Researcher: We start with the target, a DUF1819 family protein from Synergistaceae.

Target sequence: MPKTDYSARMVSKPFWFIEFKKVMMLLDKSVNYDEIKRISLEENLFGVPKIYRAKEIYNTVSRRAKSLDRRTINLFCSTDLSSSKALALLAVMKTDRLFFEFMYEVYREKIILGDEILDESDINIYMKNKQSQSDKVASWEDCTIKKLVNSYFNFLSDSGFILREGKVNKITPPILANEVEQHLLGLGMKNYLQAITGAR

The binder is a nanobody of 113 residues, numbered straight along the chain.

Starting binder sequence: EVQLVESGGGVVQPGGSLRLSCVASRINYKLKSMAWYRQTPGNQRDWLATILLIGIGFYADSVKGRFTVSRDNAKNTVYLQMNSLRPEDTALYYCRDQVRGYWGQGTLVTVSS

Folding the sequences together gives this model.
């Protein structure tokens, strides 16, 4: 997997599952990205009041969709809701290295060890470790780190990877449809599948 | 000042079907992305379906498989085909211009045994 530089982009860019699903459905019907962009801006695909918001959503969710091959797009549109949300989170992991490494190093580790709770401290420790490893992450202010921690919880909750009960975040890894799991293995995406399922 | 006009509402027995239509009041007003909503008294309007200019439709889970949105661009008309109607589908049905935000006045659908 080629390494990209770390980004704090998730602070301001939500999961946008419904919007992502609309783009994926158009791709599944062989509508190209230029036409999807036109539909987003000129036909208000996402149902937002301002065109600049439509452009922001399109740019974000299309970037995530572009990380996926044709077969994965088709599976997303035909599979169950839980698997489709997992594939949407996979696209986030493919486009955000810091988040992927969090899933692999922390979320997966929690599952392997049988730890059912994801605490804010787990993410804070992860961020401190990355600050020691990367000048870019070390340059981020504490408020940026705090917002990232909150974003991680929001993405995990919206995708169903955690269940938020009061101040407790329970780890709820999805059970993938067999067809989806086998396809990801065939693509050599074992590390992403391990991050999702907690497999060794 | 464009007005959207819904039609095709009425009274139907459970299990029945209705086809709603939506047109613009002005002949030169081209419908683009259009949506259907419904409202019961005391509640907010619930989104049901959206249809793009290119004819691709998106549906709320509550009506998927029973309702079909379609369009005839030559007639500048959008339709909602409602099949397998249930008493809980009783509502005032609106079309909406998704791009410009205009609403129609609504057409009443009553499903009663």
């Amino acid at each position: 997997m080629p390494k990209t530089d770390y980004s704090a982009r998730m602070v301001s860019k939500p999961f946008w599952f419904i919007e992502f699903k609309k783009v994926m459905m158009l791709l599944d019907k062989s509508v190209n990205y230029d036409e999807i962009k036109r539909i987003s801006l000129e036909e208000n695909l996402f149902g937002v009041p301002k065109i600049y918001r439509a452009k922001e959503i399109y740019n974000t969710v299309s970037r995530r969709a572009k990380s996926l091959d044709r077969r994965t797009i088709n599976l997303f549109c035909s599979t169950d809701l839980s698997s489709s949300k997992a594939l949407a989170l996979l696209a986030v992991m493919k486009t955000d290295r810091l988040f992927f490494e969090f899933m692999y190093e922390v979320y997966r580790e929690k599952i392997i060890l049988g730890d059912e709770i994801l605490d804010e401290s787990d993410i804070n420790i992860y961020m401190k470790n990355k600050q020691s490893q990367s000048d870019k992450v070390a340059s981020w202010e504490d408020c940026t780190i705090k917002k990232l921690v909150n974003s991680y919880f929001n993405f995990l909750s919206d995708s169903g990877f955690i269940l938020r009960e009061g101040k407790v975040n329970k780890i709820t890894p999805p059970i993938l449809a067999n067809e989806v799991e086998q396809h990801l293995l065939g693509l050599g995406m074992k590390n992403y599948l391990q991050a999702i399922t907690g497999a060794r | 000042e464009v007005q959207l006009v819904e039609s095709g509402g009425g009274v139907v027995q459970p299990g029945g079907s209705l086809r709603l239509s939506c047109v613009a009041s002005r002949i030169n007003y081209k419908l683009k992305s259009m949506a259907w909503y419904r409202q019961t008294p005391g509640n907010q309007r619930d989104w049901l379906a959206t249809i793009l200019l290119i004819g691709i439709g998106f549906y709320a889970d509550s009506v998927k498989g029973r309702f079909t949105v379609s369009r005839d661009n030559a007639k500048n008309t959008v339709y909602l085909q409602m099949n397998s109607l249930r008493p809980e589908d009783t509502a005032l049905y609106y079309c909406r211009d998704q791009v410009r935000g205009y609403w129609g006045q609504g057409t009443l659908v009553t499903v009663s045994s």

How does it sit?

Modeller: In the model, it covers a patch of target helices and the loop around N44 to G47. Most of the hydrophobic contact comes from CDR2: F58 lies against the target's K22, M25, L26 and L45, I56 against L26 and K29, and L52 against L26, I39 and L45. CDR1 and CDR3 hold the edge near the target's E43 and N44. All of this, structures and binding effects alike, is computed and would need experiments to confirm it.

Researcher: The starting design is the first running best. Step one joins two CDR2 mutations, L53W and I56F. L53 makes a backbone H-bond to the target's E43, and I56 packs against the target's L26 and K29. Should this variant bind worse than the running best?

Modeller: Yes, much worse, by prediction, so the starting design stays. The model no longer places the binder with confidence, so there are no new contacts to read. Both new side chains are bulky aromatics, and one or both may be too large for the space. The pair can't be separated here.

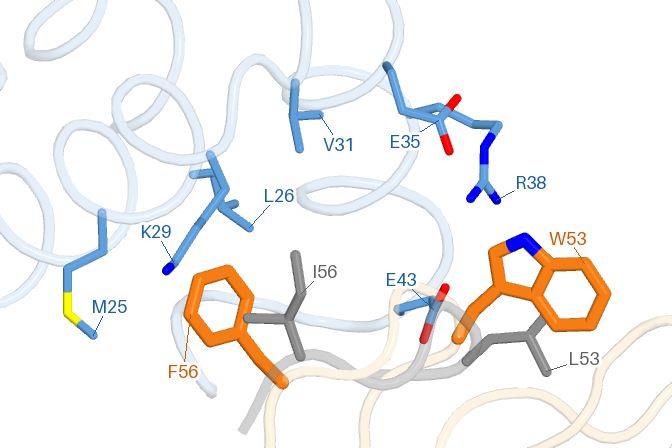
Close-up of L53W and I56F near the target's M25, L26, K29 and E43, with the old side chains in gray, the new ones in orange and the target's residues in blue. Dashes in these pictures mark polar contacts in a single prediction; some don't hold up in repeat predictions, and the text doesn't count them.

Researcher: Next is S33T in CDR1. S33 packs against the target's E43, and its side chain H-bonds to that residue's backbone. What's the binding verdict?

Modeller: Indifferent: no real change is predicted, and the running best stays. T33 keeps the H-bond to the E43 backbone. Threonine is serine with one extra methyl, so the hydroxyl is still there, which probably explains the tolerance. Elsewhere the binder's L53 loses its backbone H-bond, while its Q98 gains one to the backbone of the target's L45.

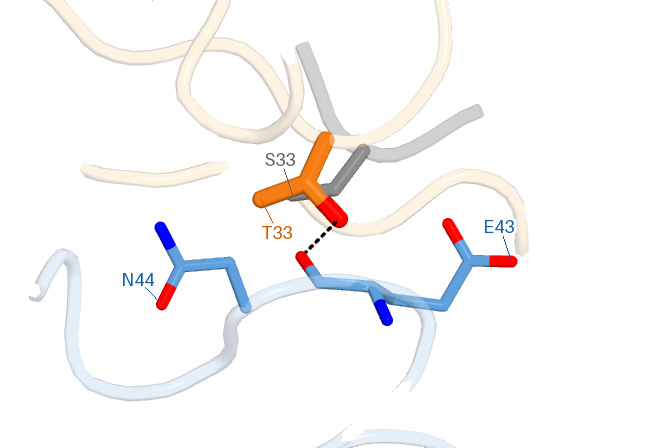
Close-up of S33T beside the target's E43 and N44.

Researcher: The following step pairs S33D with F58R. That touches the same CDR1 serine at the target's E43, plus the CDR2 phenylalanine that packs on the target's K22, M25, L26 and L45. Is the effect on affinity positive, negative or null?

Modeller: Negative, and strongly so in the predictions; the running best is unchanged. No reliable placement survives. Each mutation has a plausible problem: D33 would bring a negative charge to the target's negative E43, and R58 would put a charge where an aromatic ring met largely hydrophobic residues. The step can't say which matters more.

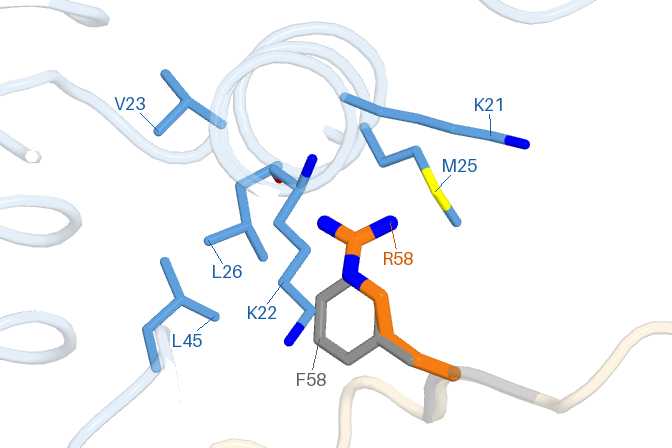
Close-up of F58R, laid onto the earlier pose, near the target's K21, K22, M25, L26 and L45.

Researcher: Now three mutations: I54W in CDR2, with Q98Y and V99R in CDR3. I54 only grazes the target's I39, Q98 makes a backbone H-bond to the target's N44, and V99 packs on E43. Would this variant, if built, beat the running best?

Modeller: Probably not; it is predicted to fall far short, and the running best holds. The model again loses a dependable pose. All three replacements are larger, so crowding is a reasonable guess. Charge alone would not have warned us, since an arginine near the target's E43 could look attractive on paper.

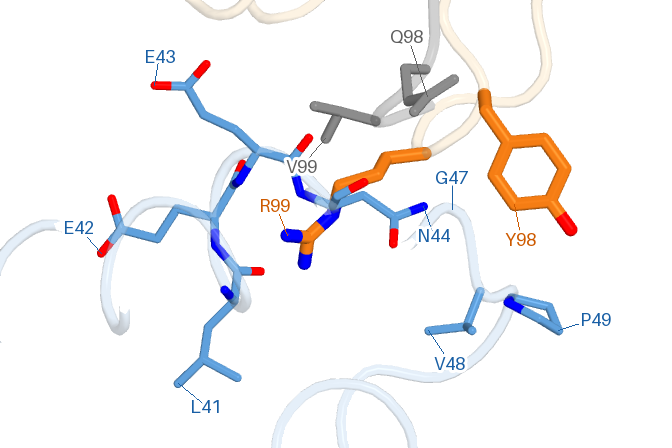
Close-up of Q98Y and V99R, laid onto the earlier pose, near the target's E42, E43, N44 and G47.

Researcher: Another triple: K32R in CDR1, L53E in CDR2 and Q98N in CDR3. K32 is only loosely near the target's E43, while L53 and Q98 make backbone H-bonds to E43 and N44. Keep it or drop it?

Modeller: Drop it; predicted binding suffers, and the running best stays. The contacts are mixed. R32 gains a salt bridge with the target's E42 and an H-bond to its backbone, though it also lies near the target's positive R38. E53 keeps the backbone H-bond but sits close to E43, a like charge, and N98 loses its H-bond to N44. The losses at 53 and 98 may outweigh the gain at 32, but the step doesn't isolate them.

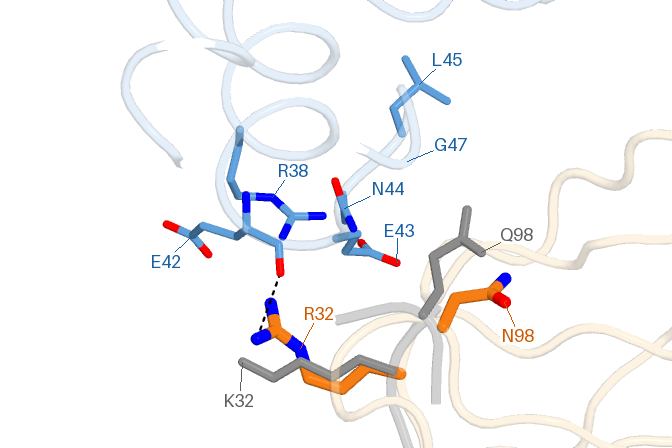
Close-up of K32R and Q98N near the target's R38, E42, E43, N44, L45 and G47.

Researcher: L53I comes alone. The leucine's contact is that backbone H-bond to the target's E43. Does the binder become less sticky toward the target?

Modeller: No, about equally sticky, as modelled, so the running best doesn't move. I53 keeps the backbone H-bond and also packs on E43, while the neighbouring L52 loses its contact with the target's L45. Leucine and isoleucine are similar in size and both hydrophobic, so a small effect makes sense.

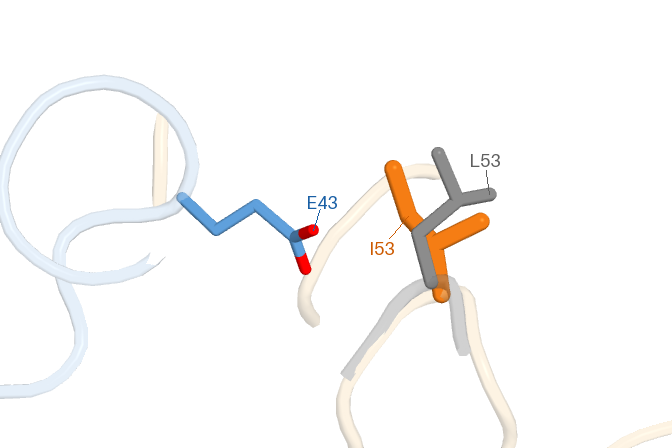
Close-up of L53I beside the target's E43.

Researcher: S33T returns, this time with G57A in CDR2. S33 has its H-bond and packing at the target's E43; G57 has no steady target contact. Should the variant bind worse than the running best?

Modeller: No, about the same, according to the predictions, and the running best remains. T33 again keeps the H-bond to the E43 backbone, and A57 comes only loosely near the target's M25. G57A adds just a methyl group at a spot with little contact, so there is little for it to change.

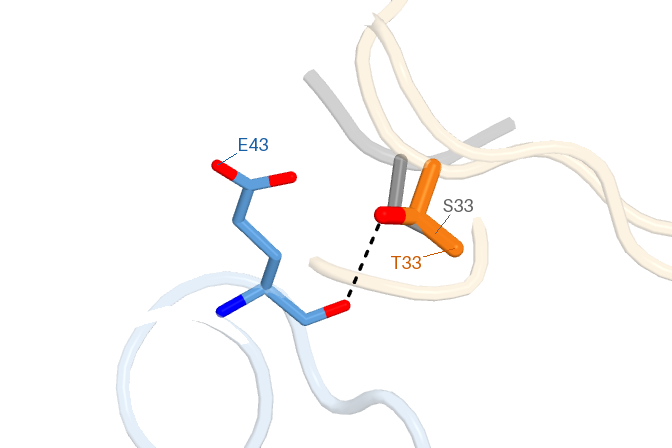
Close-up of S33T beside the target's E43.

Researcher: Then S33Y, F58Q and V99M together. S33 and V99 both pack on the target's E43, and F58 covers K22, M25, L26 and L45. What's the binding verdict?

Modeller: Unfavorable: much weaker binding is predicted, and the running best stays. No trustworthy pose remains. Q58 would replace a hydrophobic ring with a polar chain, and Y33 is far bulkier than serine. Either could hurt, and the effect of V99M is hidden among them.

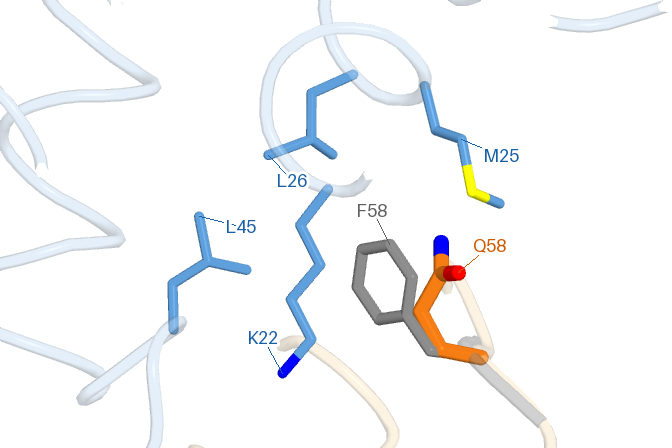
Close-up of F58Q, laid onto the earlier pose, near the target's K22, M25, L26 and L45.

Researcher: Next, S33H with V99F, two residues that meet at the target's E43. Positive, negative or null for affinity?

Modeller: Negative again, by a wide computed margin, with the running best unchanged. The model can't settle on a pose. Both replacements are larger rings, so crowding around E43 is the simplest inference, though the two aren't tested apart.

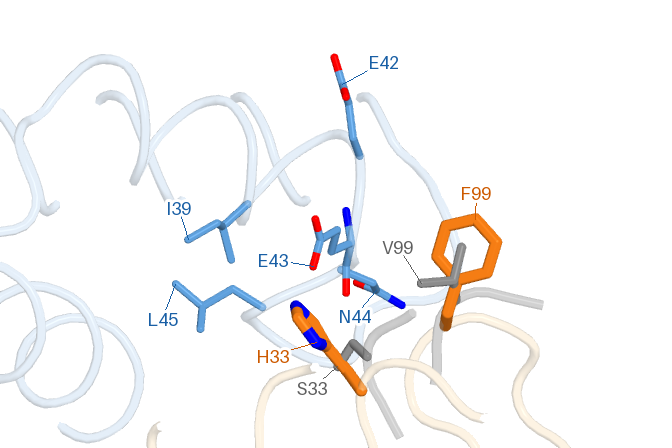
Close-up of S33H and V99F near the target's I39, E42, E43, N44 and L45.

Researcher: F58G now stands alone, removing the side chain that packs on the target's K22, M25, L26 and L45. Would it beat the running best?

Modeller: Most likely not; the prediction is far worse binding, and the running best stays. The confident pose goes too. Since nothing else changes, this loss belongs to position 58. Glycine has no side chain to cover that hydrophobic surface, which is the likely reason.

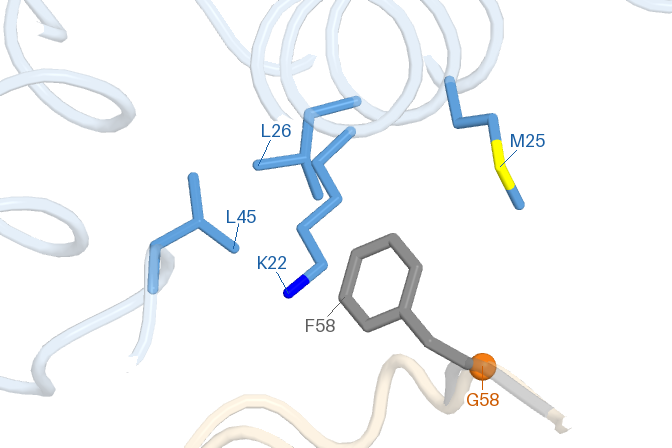
Close-up of F58G, laid onto the earlier pose, near the target's K22, M25, L26 and L45.

Researcher: Y59D is next door in CDR2. Y59 has no steady contact with the target. Keep or drop?

Modeller: Keep it; binding is predicted to improve, and the starting design carrying Y59D becomes the running best. D59 itself comes only loosely near the target's K21. Elsewhere the binder's W47 now packs on the target's I18 and K22, and its D61 on L81. A negative charge near the target's lysines may help, but the direct contact is thin.

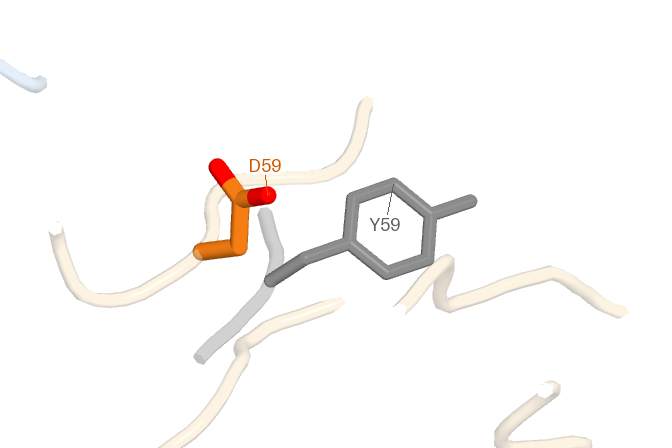
Close-up of Y59D, with no target residue close enough to be drawn.

Researcher: On that new background, K32R and S33T come together in CDR1. K32 has no steady target contact here, and S33 keeps its H-bond and packing at the target's E43. Does the binder become less sticky?

Modeller: No, stickier, by prediction, so both mutations are carried forward with Y59D. R32 forms a salt bridge with the target's E43 and an H-bond to the backbone of E42. T33 H-bonds to both the backbone and side chain of E43 and still packs on it. Arginine's positive charge suits this acidic pair. S33T looked neutral on the starting design, which hints that R32 matters more, but the two aren't separated here.

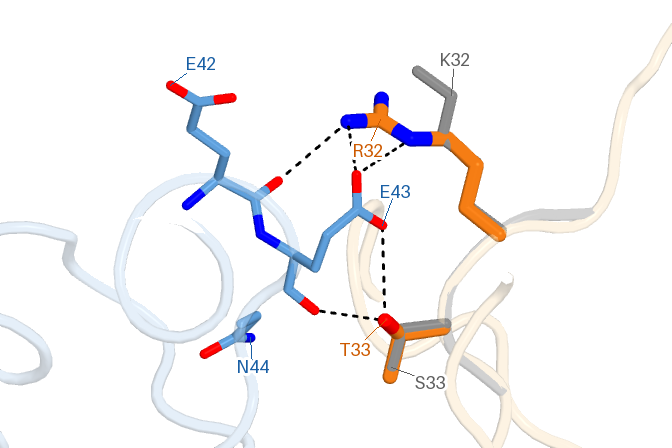
Close-up of K32R and S33T near the target's E42, E43 and N44.

Researcher: Q98F is a single CDR3 mutation. In the running best, Q98 makes a backbone H-bond to the target's N44, its side chain H-bonds to the backbone of N44 and L45, and it packs on N44 and G47. Should the variant bind worse?

Modeller: Yes, much worse in the predictions, so Q98 stays. F98 keeps the backbone H-bond and packs on the target's N44, L45, F46 and G47, but its side chain can't make the H-bonds glutamine made. That lost polarity may contribute, yet the contacts don't fully explain so large a drop.

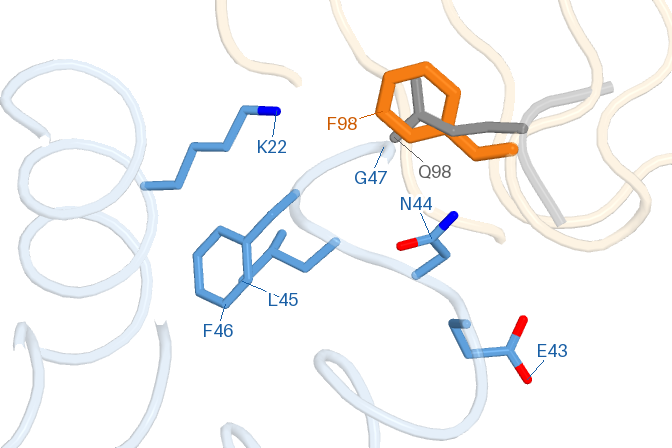
Close-up of Q98F near the target's K22, E43, N44, L45, F46 and G47.

Researcher: T50Q, in CDR2, replaces a residue only loosely near the target's K22. What's the verdict?

Modeller: Indifferent: no real shift is expected, and the running best stays. Q50 H-bonds to K22 and to the backbone of the target's L45. Against that, the binder's Q98 loses its side-chain H-bond to the N44 backbone and its packing on G47, and L52 loses L45. The gains and losses may simply offset each other.

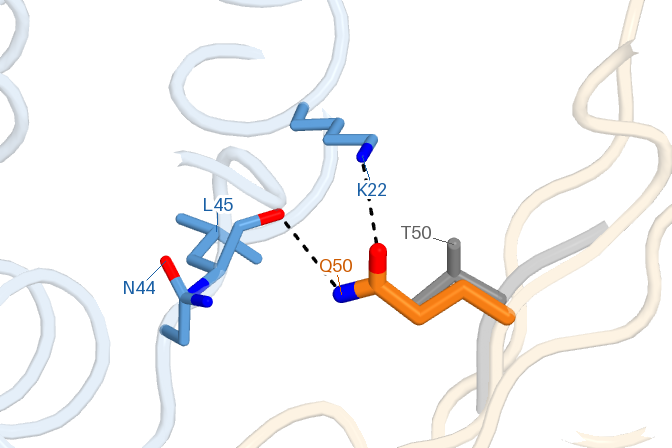
Close-up of T50Q near the target's K22, N44 and L45.

Researcher: Now F58L with Q98Y. F58 packs on the target's K22, M25, L26 and L45, and Q98 holds N44, L45 and G47 as before. Positive, negative or null?

Modeller: Negative, as computed, and the running best stands. L58 still packs on K22, M25 and L26 but misses L45. Y98 keeps the backbone H-bond to N44 and gains an H-bond to K22, while R32 and T33 lose their H-bonds to the backbone of the target's E42 and E43. Leucine's smaller side chain may cover less surface, but Y98 could be equally to blame.

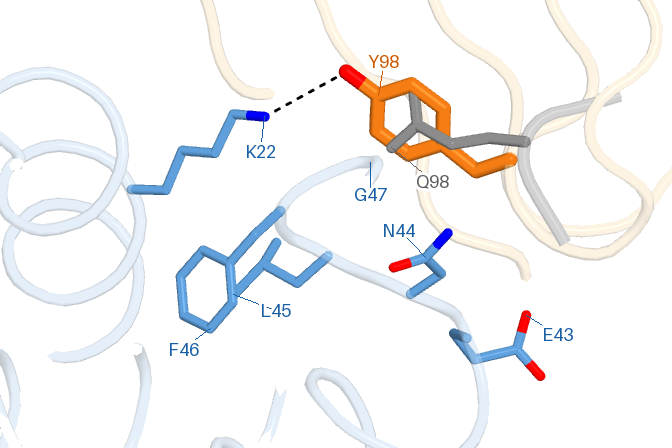
Close-up of Q98Y near the target's K22, E43, N44, L45, F46 and G47.

Researcher: The next step combines K30I in CDR1, L53K in CDR2 and Q98E in CDR3. K30 and L53 have no steady target contact in the running best; Q98 has its H-bonds and packing at N44, L45 and G47. Would it beat the running best?

Modeller: Most likely, yes; the predictions favor it, and all three mutations are carried forward. E98 keeps the backbone H-bond to N44 but loses the side-chain H-bonds and the packing. I30 and K53 still make no steady contact. The listed contacts therefore don't explain the gain, and no one mutation can claim it.

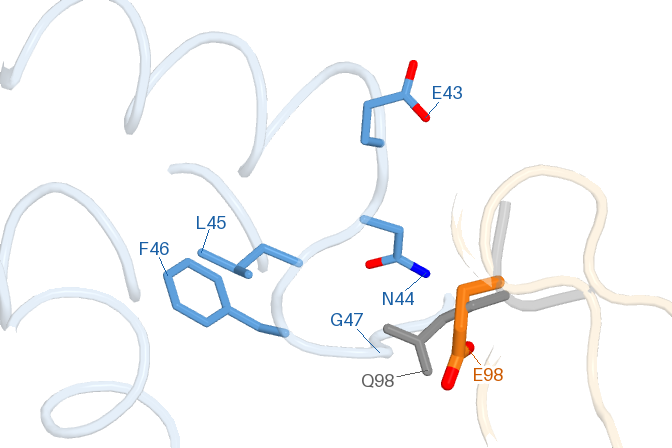
Close-up of Q98E near the target's E43, N44, L45, F46 and G47.

Researcher: Where does that leave the best design overall?

Modeller: It is this last variant, with K30I, K32R, S33T, L53K, Y59D and Q98E, and it is predicted to bind far better than the starting design.

Final binder sequence: EVQLVESGGGVVQPGGSLRLSCVASRINYILRTMAWYRQTPGNQRDWLATILKIGIGFDADSVKGRFTVSRDNAKNTVYLQMNSLRPEDTALYYCRDEVRGYWGQGTLVTVSS

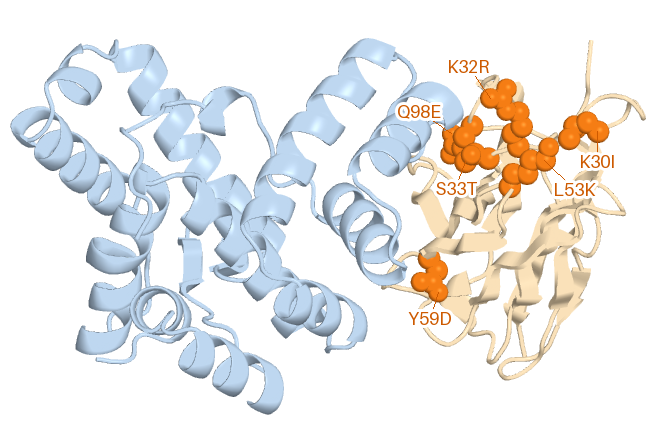
The whole final complex, with the target in pale blue, the binder in pale orange and the side chains that differ from the start as orange spheres.

Researcher: So what does this target want from a binder?

Modeller: The predictions favor a hydrophobic centre with a charged and polar rim. At the centre, F58 should stay a large aromatic: glycine alone is ruinous, and arginine, glutamine and leucine all appear in losing combinations. I56 also belongs to this packing, and its one replacement, phenylalanine, fails alongside L53W.

Researcher: And around the target's E42 and E43?

Modeller: Position 33 wants a small hydroxyl side chain, serine or threonine; aspartate, tyrosine and histidine occur only in failing combinations. Arginine at 32 can reach the acidic pair, though it appears in one losing step as well as a winning one. V99 is best left alone, since arginine, methionine and phenylalanine all come with heavy losses, never tested singly. Position 53 accepts isoleucine and, within a winning trio, lysine; glutamate there risks repulsion from E43.

Researcher: What about 98 and 59?

Modeller: At 98, keep the backbone H-bond to the target's N44 and avoid aromatics: phenylalanine fails alone, and tyrosine fails in company. Glutamine works and glutamate sits in the best design, but asparagine is in a losing trio, so being polar isn't enough. At 59, aspartate helps on its own, perhaps through the target's nearby lysines.